The target is methylated-DNA--[protein]-cysteine S-methyltransferase.

Target sequence: MNSMNLKGTKLQLKVWNYLKKIPKGKVKTYLEVAKAIGKPKAFRAVANAVGKNPYPTKIPCHRVIRSDGSLGGYSGKGGIQQKRRLLRSEKVFIK

Starting antibody Fv: VH: QVQLQESGPGLVKPSQTLSLTCSFSGFSPDSEIDEFGWIRQPSGKGLEWLAYIIQEDGTFYNPSLKSRLTISKDTSKNQVSLKITSVTAADTAVYFCARLDDDDDEYWGQGTLVTVSS VL: DIQMTQSTSSLSASVGDRVTITCRASQRIDGALAWYQQKPGKAVKLLIYPANSLQSGVPSRFSGSGSGTDYTLTISSLQQEDFATYFCQQSYNEPETFGQGTKLEIK

Predicted structure:
């Protein structure tokens, strides 16, 4: 198991484990994450779980964006500007 | 069996605060999804979502109304509440609460009419 | 805001008819579209989400289709209990917005 001692609700763990699978250079929307874990109507709860990610660098929550292509939030140090920098460094361009 | 019942004042004067309560039952305390919302419908008009509250106290508000809305949940009383400050005639509507369950099914109450009038 | 348009506000039909209700989004919503049924004095019911997936307990005579901006709800053989108002809702962008509704009335 991962050494990060990951603790959370069942939903949080489902979301965070899915986020680990998003490759560098790719993004998913909050709706796509909700669909992937079998909870397409619960996209608000999924978005909250993404934002409560305890390991922002190691679990790539910065790779989740809004459906309209905008960034959404970021809970890591540096806020939304750091999310933009991380995505740009991965060759993902969000306006 | 899932039950949702809205309760409200019926009549509120302009500029006052509208307070609504949704009493709920028939949901598992161990539910993975525990999301409640408030939606309103002015007479003869469309539906408008207002606010949602999820487990871990996450809240979501309609941006057009955000400064006037407060949603809260009291798990010990099985109640979800909504407050709307500084009401006007435009806030006259039927108000519904709704809940999303673990199977991605959505349940609504029957609604309660609130009229804002002098 | 994404505007949802149901161009038909009222539709008359008889039991047994095939009925189609349409909904158009002001921009592409990638199938993030729900259909709701509302009857006077009864709880609103989610029928379909996303776009073409029937919710549990919804009769198979209901179906959804569409993509991009144009979506439809079809009732293949109308029953007495299906006379109601039907709303679409998009969940693609905040705020999630509803169509104005289509009232299905007995002919």
């Amino acid at each position: 198991m991962n050494s990060m001692n990951l603790k959370g609700t069942k939903l949080q763990l489902k979301v965070w484990n899915y986020l680990k699978k998003i490759p560098k250079g790719k993004v998913k929307t909050y709706l796509e994450v909700a669909k992937a874990i079998g909870k397409p109507k619960a996209f608000r709860a999924v978005a909250n779980a993404v934002g409560k990610n305890p390991y922002p660098t190691k679990i790539p929550c910065h790779r989740v964006i809004r459906s309209d292509g905008s960034l959404g939030g970021y809970s890591g140090k540096g806020g939304i500007q750091q999310k933009r920098r991380l995505l740009r460094s991965e060759k993902v361009f969000i306006k | 069996q899932v039950q949702l019942q809205e309760s409200g004042p019926g009549l509120v004067k302009p500029s006052q605060t509208l307070s609504l309560t949704c009493s709920f039952s028939g949901f598992s305390p161990d539910s993975e999804i525990d999301e409640f919302g408030w939606i309103r419908q002015p007479s003869g008009k469309g539906l408008e979502w207002l606010a949602y509250i999820i487990q871990e106290d996450g809240t979501f508000y309609n941006p057009s109304l955000k400064s006037r809305l407060t949603i809260s949940k009291d798990t010990s009383k099985n109640q979800v509440s909504l407050k709307i400050t500084s009401v006007t005639a435009a806030d006259t509507a039927v108000y519904f609460c709704a809940r999303l369950d673990d199977d991605d099914d959505e349940y609504w109450g029957q609604g309660t009419l609130v009229t804002v009038s002098s | 805001d994404i505007q949802m348009t149901q161009s038909t506000s009222s539709l008359s039909a008889s039991v047994g008819d095939r009925v189609t209700i349409t909904c158009r989004a002001s921009q592409r919503i990638d199938g993030a579209l729900a259909w709701y049924q509302q009857k006077p004095g009864k709880a609103v019911k989610l029928l379909i989400y996303p776009a073409n997936s029937l919710q549990s307990g919804v009769p198979s005579r209901f179906s959804g289709s569409g993509s991009g901006t144009d979506y439809t709800l079809t009732i293949s053989s109308l029953q007495q209990e299906d006379f109601a108002t039907y709303f679409c809702q998009q969940s693609y962008n905040e705020p999630e917005t509803f169509g104005q509704g289509t009232k299905l009335e007995i002919k």

All structures and outcomes here are computed predictions, not laboratory measurements.

The first candidate combines heavy E32D, F36D, I54V and F60Y (numbering is sequential along each chain). Heavy E32 touches target K10 and L11 and pairs with K14 and K39, while heavy F36 has no stable contact. Heavy I54 meets target A45 and N48, and heavy F60 meets target R44. The predicted outcome is a gain of affinity. Heavy D32 only grazes target K10, but heavy D34 takes over the salt bridge to target K39. Heavy V54 now reaches target R44, whose backbone hydrogen-bonds to heavy Y60. These gains may outweigh the losses, and all four substitutions pass into the parent, the best design so far.

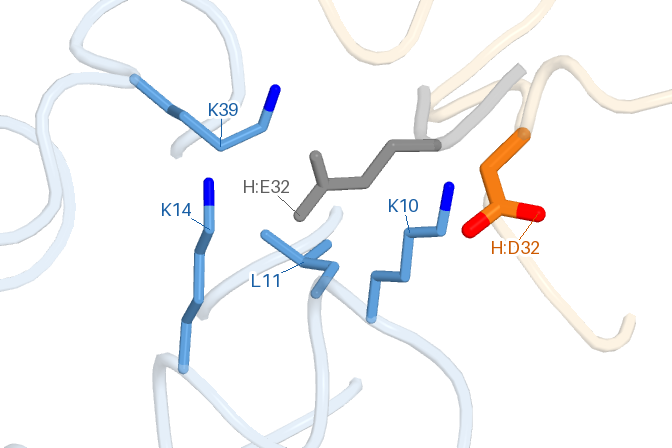
Heavy E32D, old side chain gray and new orange, with target K10, L11, K14 and K39 in blue. These views use one predicted model apiece and draw its polar contacts as dashes; the text goes by what most predictions agree on, which may be fewer bonds.

Heavy D32E and D34E come with light D30R and P50Y. The old residues respectively graze target K10, pair with K39, graze K35 and rest on P40. Predicted affinity stands below the parent's. Heavy E34 keeps the salt bridge and heavy E32 gains backbone hydrogen bonds, but light Y50 shifts to target K35 and light Y49 loses its bond to target P40. A looser hold on that proline may be responsible.

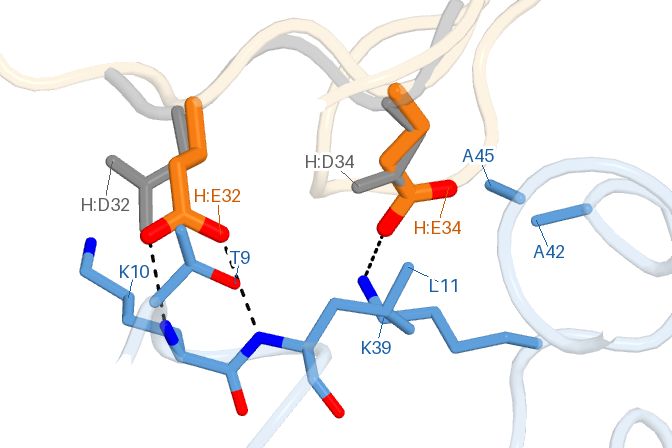
Heavy D34E and D32E near target K10, L11 and K39.

Heavy E56D, Y60K, D104G and E106L replace residues that respectively brush target T9, cover R44, lie against K39 and K41, and pair with K41. Modelled affinity declines sharply, and no reliable pose emerges. Removing acids beside lysines while placing lysine beside arginine plausibly spoils the charge match.

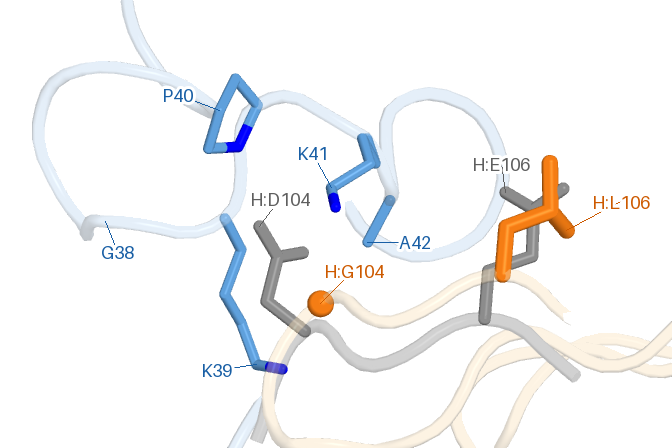
Heavy D104G and E106L near target K39, P40 and K41.

Heavy Q55N alters a contact with target T9 and L11, and heavy L100Y one with target K41 and A42. Scoring the pair suggests much poorer binding. Heavy N55 bonds to target N48 instead, while heavy Y100 keeps the same neighbors. Either the amide's shorter reach or the ring's bulk could be costly.

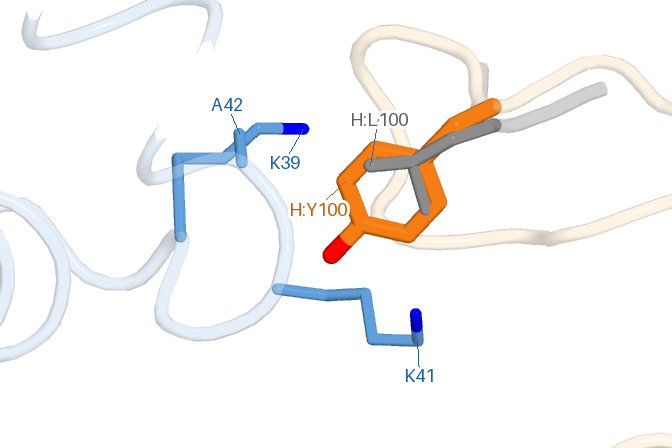
Heavy L100Y beside target K39, K41 and A42.

Heavy Y52D, D104G and E106D accompany light Y92L. The old heavy residues engage target R44, K39 and K41, and light Y92 binds the backbone of target S67. Per the model, this set probably lowers affinity greatly. With no dependable pose, lost aromatic packing and weaker charge pairing are only possible explanations.

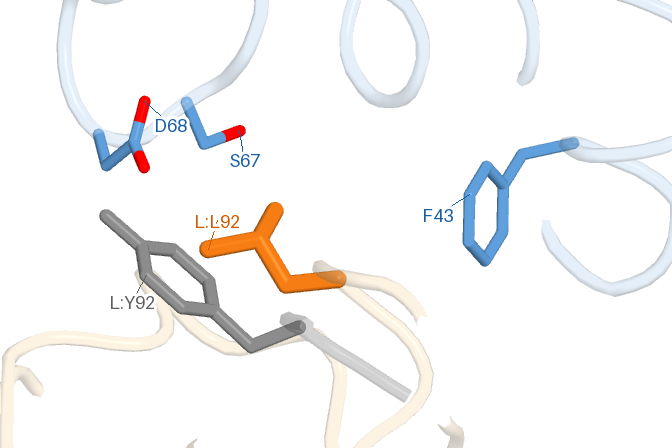
Light Y92L beside target F43, S67 and D68.

Heavy D34W and D102R replace aspartates that both pair with target K39. This candidate should bind far less avidly than the parent. Its placement is uncertain, but the lysine likely loses its acidic partners and faces a repelling charge.

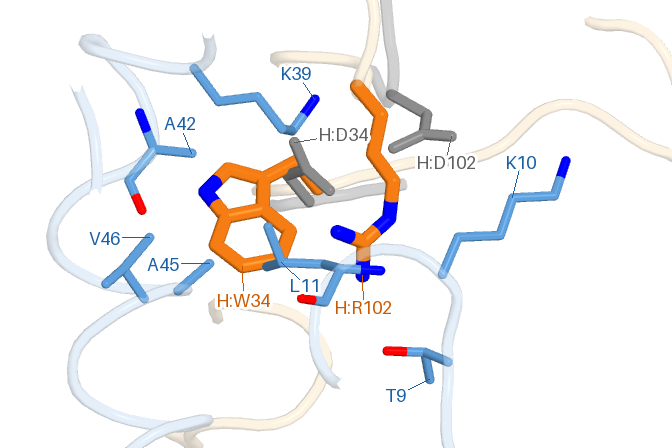
Heavy D34W and D102R, overlaid on the parent's pose, near target K39 and A42.

Heavy Y52D and Y60R exchange the rings lying against target R44. The predicted outcome is a large loss of affinity, with no trustworthy pose. Aromatic faces suit arginine's flat guanidinium group, and a pair of charged residues apparently cannot replace them.

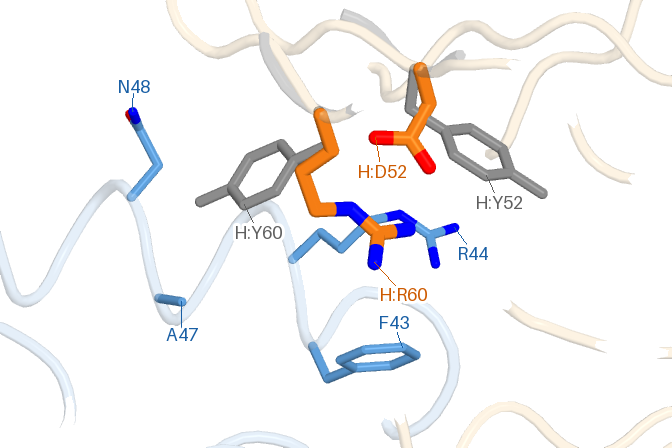
Heavy Y60R and Y52D, overlaid on the parent's pose, around target R44.

Heavy D34Y changes a partner of target K39, and light Y49Q a framework residue against target P40 and K41. Computed affinity stands far below the parent's. The binding geometry is unresolved, perhaps because a salt bridge and a broad packing surface disappear together.

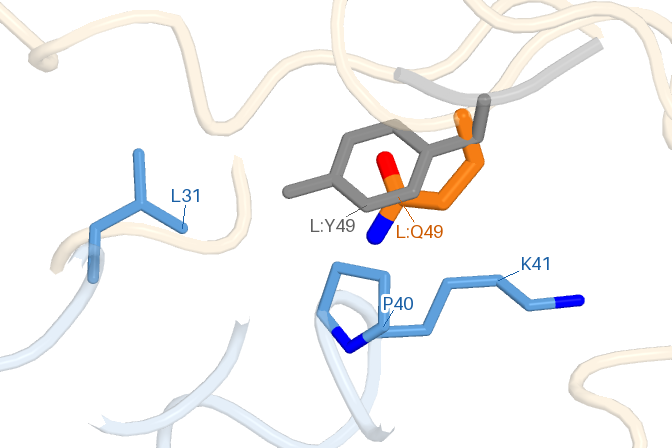
Light Y49Q near target L31, P40 and K41.

Heavy E56D shortens a residue that brushes target T9, while heavy Y60F removes the hydroxyl from a residue bonded to target R44's backbone. Predicted affinity improves. Heavy D56 hydrogen-bonds to target Q12, N48 and K52, and heavy F60 still covers target R44. The new bonds may explain the gain, although neither substitution is tested alone. Both are carried forward.

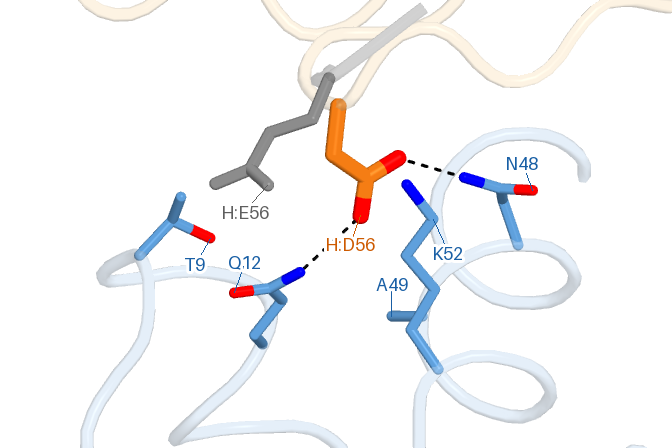
Heavy E56D among target Q12, N48 and K52.

Heavy D36F and F60Y join light P50Y and S91I. Heavy D36 has no lasting contact, and the others touch target R44, P40 and F43, respectively. Scoring suggests much poorer binding. New hydrogen bonds form, but heavy E106 loses its salt bridge to target K41 and heavy D104 leaves target K39, which may matter more.

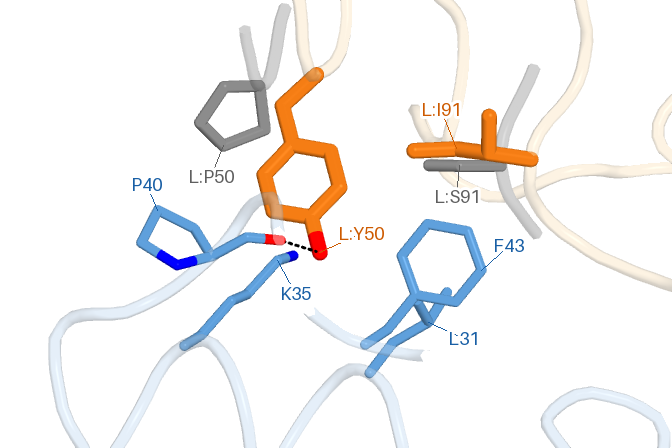
Light P50Y and S91I near target K35, P40 and F43.

Heavy D56N neutralizes the residue bonded to target Q12, N48 and K52, and light S91L enlarges one touching target F43. Per the model, the pair probably boosts affinity. Heavy N56 retains only packing against target K52, while heavy D102 gains a salt bridge to target K39. Light L91 plausibly gives target F43 a better hydrophobic partner, though the effects cannot be separated. This candidate becomes the parent.

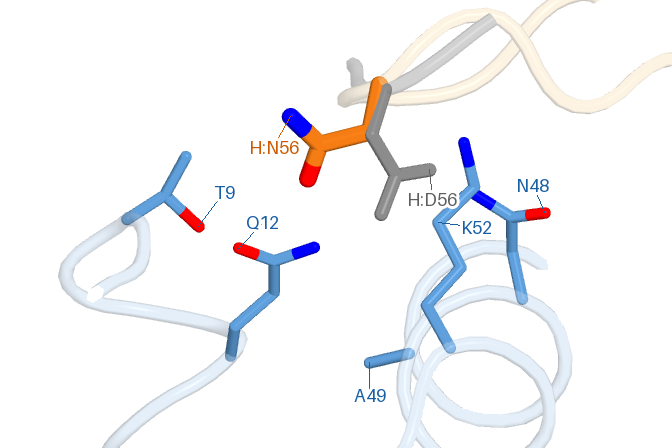
Heavy D56N among target Q12, N48 and K52.

Heavy N56D and G58P come with light Y49F and Y92F. The old heavy residues touch target K52 and graze N48, and the tyrosines bond to the backbones of target P40 and S67. This candidate should bind far less tightly than the parent. Both phenylalanines pack more widely but lack those bonds, and heavy Q55 loses contacts too. The hydroxyls may be worth more than the added packing.

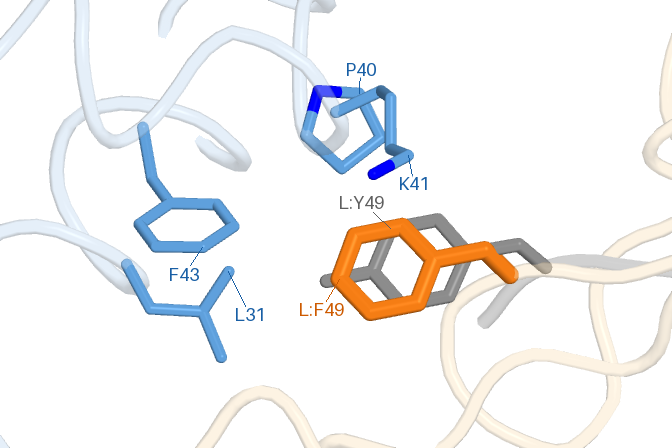
Light Y49F beside target L31, P40, K41 and F43.

Heavy N56D and F60G alter residues resting on target K52 and R44, respectively. The prediction is a large loss of affinity. Neither replacement holds a contact, and heavy D102 loses its salt bridge to target K39. Uncovering the arginine likely contributes.

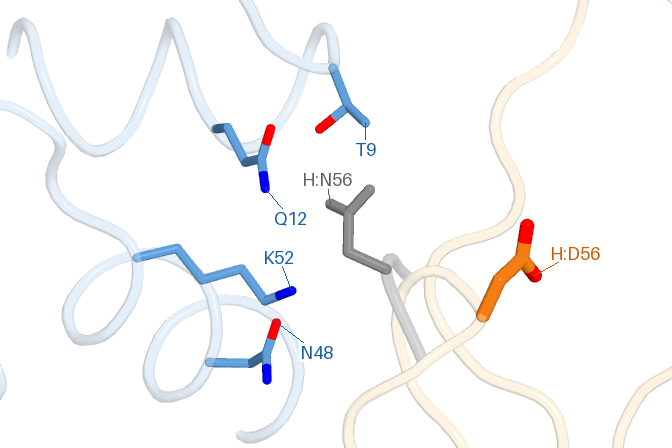
Heavy N56D near target Q12, N48 and K52.

Heavy F60R replaces the ring on target R44, and heavy D102K an acid paired with target K39. Expected affinity stands far below the parent's. Heavy R60 sits close to target R66, and heavy K102 keeps only the backbone bond. Positive charge seems poorly suited to this basic surface.

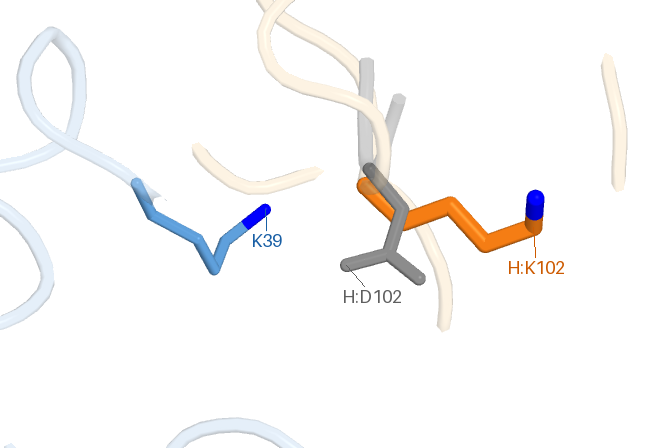
Heavy D102K beside target K39.

Heavy N56S changes the contact with target K52, and heavy D104E lengthens a residue skimming target K39, P40 and K41. Modelled affinity holds about steady. Heavy E104 packs more closely and bonds to target K41's backbone, whereas heavy S56 disengages. Gains and losses may cancel, and the parent is retained.

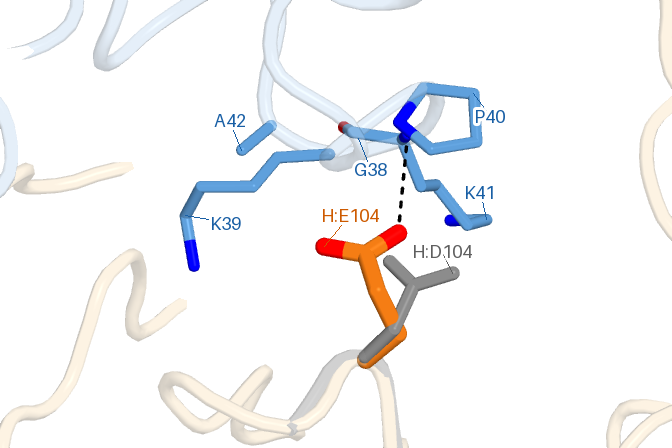
Heavy D104E along target K39, P40 and K41.

Heavy F60Y and light L91I modify the contacts with target R44 and F43, respectively. Scoring suggests much poorer binding. Both contacts persist, and heavy Y60 adds hydrogen bonds to the target backbone, so the contacts do not explain the result.

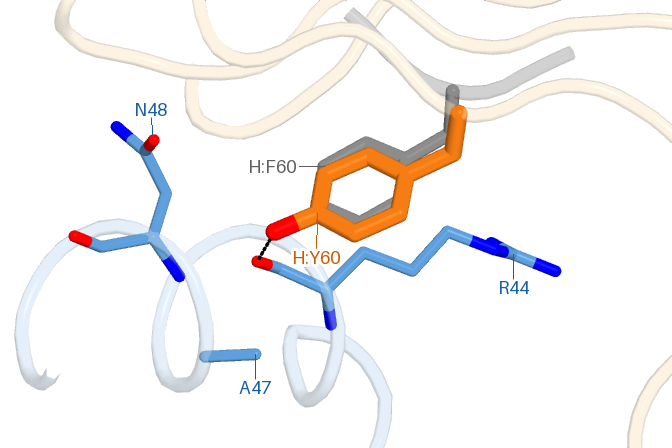
Heavy F60Y beside target R44, A47 and N48.

Heavy L100E and light L91F replace leucines, the first against target K41 and A42, the second against target F43. Per the model, the pair probably lowers affinity greatly, and no convincing pose results. A partly buried charge or an oversized ring could be responsible.

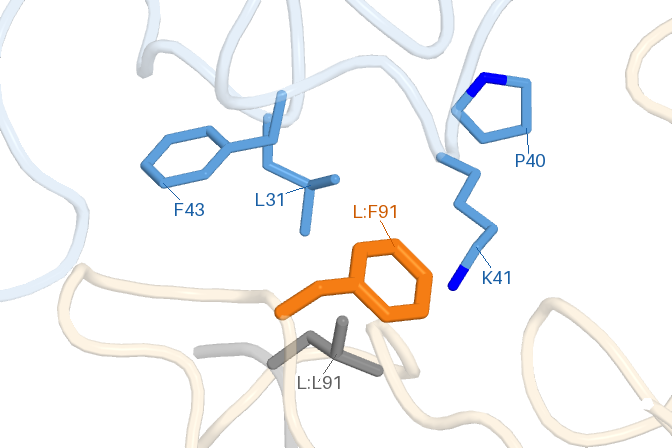
Light L91F near target P40, K41 and F43.

Heavy D32K, Y52L, G58S and F60L alter glancing contacts with target K10 and N48 and both rings on target R44. This candidate should bind far less avidly than the parent. Its pose is uncertain, but leucines may cover arginine less well than flat rings, and the added lysine may be repelled.

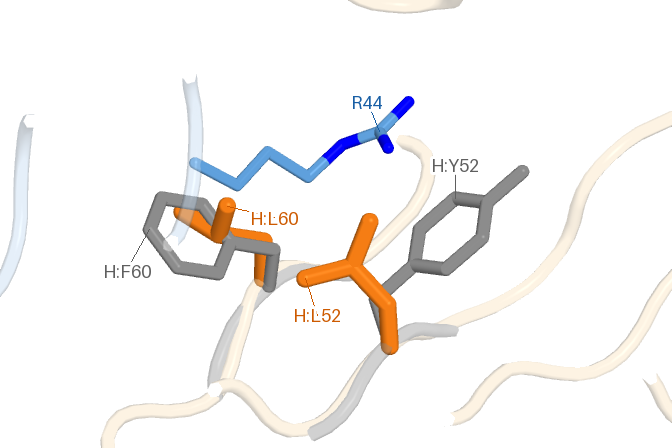
Heavy F60L and Y52L, overlaid on the parent's pose, beside target R44.

The best design overall is the eleventh candidate, predicted to bind far better than the start. It carries heavy E32D, F36D, I54V and E56N, with light S91L.

Final sequence: VH: QVQLQESGPGLVKPSQTLSLTCSFSGFSPDSDIDEDGWIRQPSGKGLEWLAYIVQNDGTFYNPSLKSRLTISKDTSKNQVSLKITSVTAADTAVYFCARLDDDDDEYWGQGTLVTVSS VL: DIQMTQSTSSLSASVGDRVTITCRASQRIDGALAWYQQKPGKAVKLLIYPANSLQSGVPSRFSGSGSGTDYTLTISSLQQEDFATYFCQQLYNEPETFGQGTKLEIK

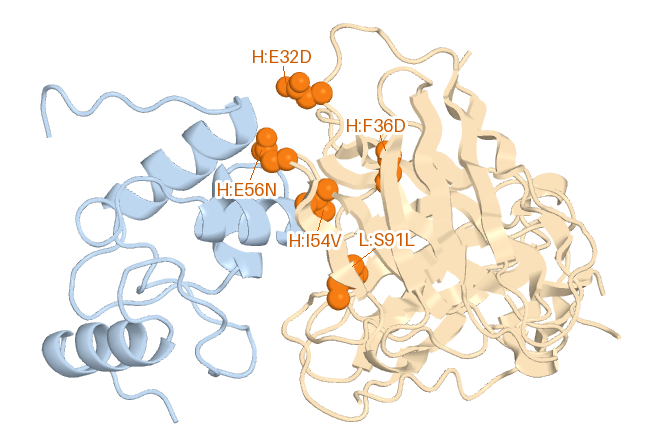
The final complex, with the target pale blue, the binder pale orange and side chains that differ from the start as orange spheres.

The predictions favor a binder that meets this target's basic residues with acids: heavy D34 and D102 for target K39, heavy E106 for target K41, and heavy E35 and light E96 for target R44. They also favor aromatic rings at heavy 52 and 60 against that arginine. Medium-sized aliphatic residues fill out the interface, with heavy V54 at target A45, heavy L100 at target K41 and A42, and light L91 at target F43. Light Y49 and Y92 supply hydrogen bonds to the target backbone, and heavy Q55 reaches target T9 and L11. Heavy 56 and 104 appear to allow some polar variation.

Candidates fare poorly in the model when they add positive charge, strip the rings from target R44, remove acids beside target K39 and K41, or carry tyrosine at light 50 or isoleucine or phenylalanine at light 91. Because every candidate combines substitutions, each preference remains an inference, and extra contacts alone do not ensure better predicted binding.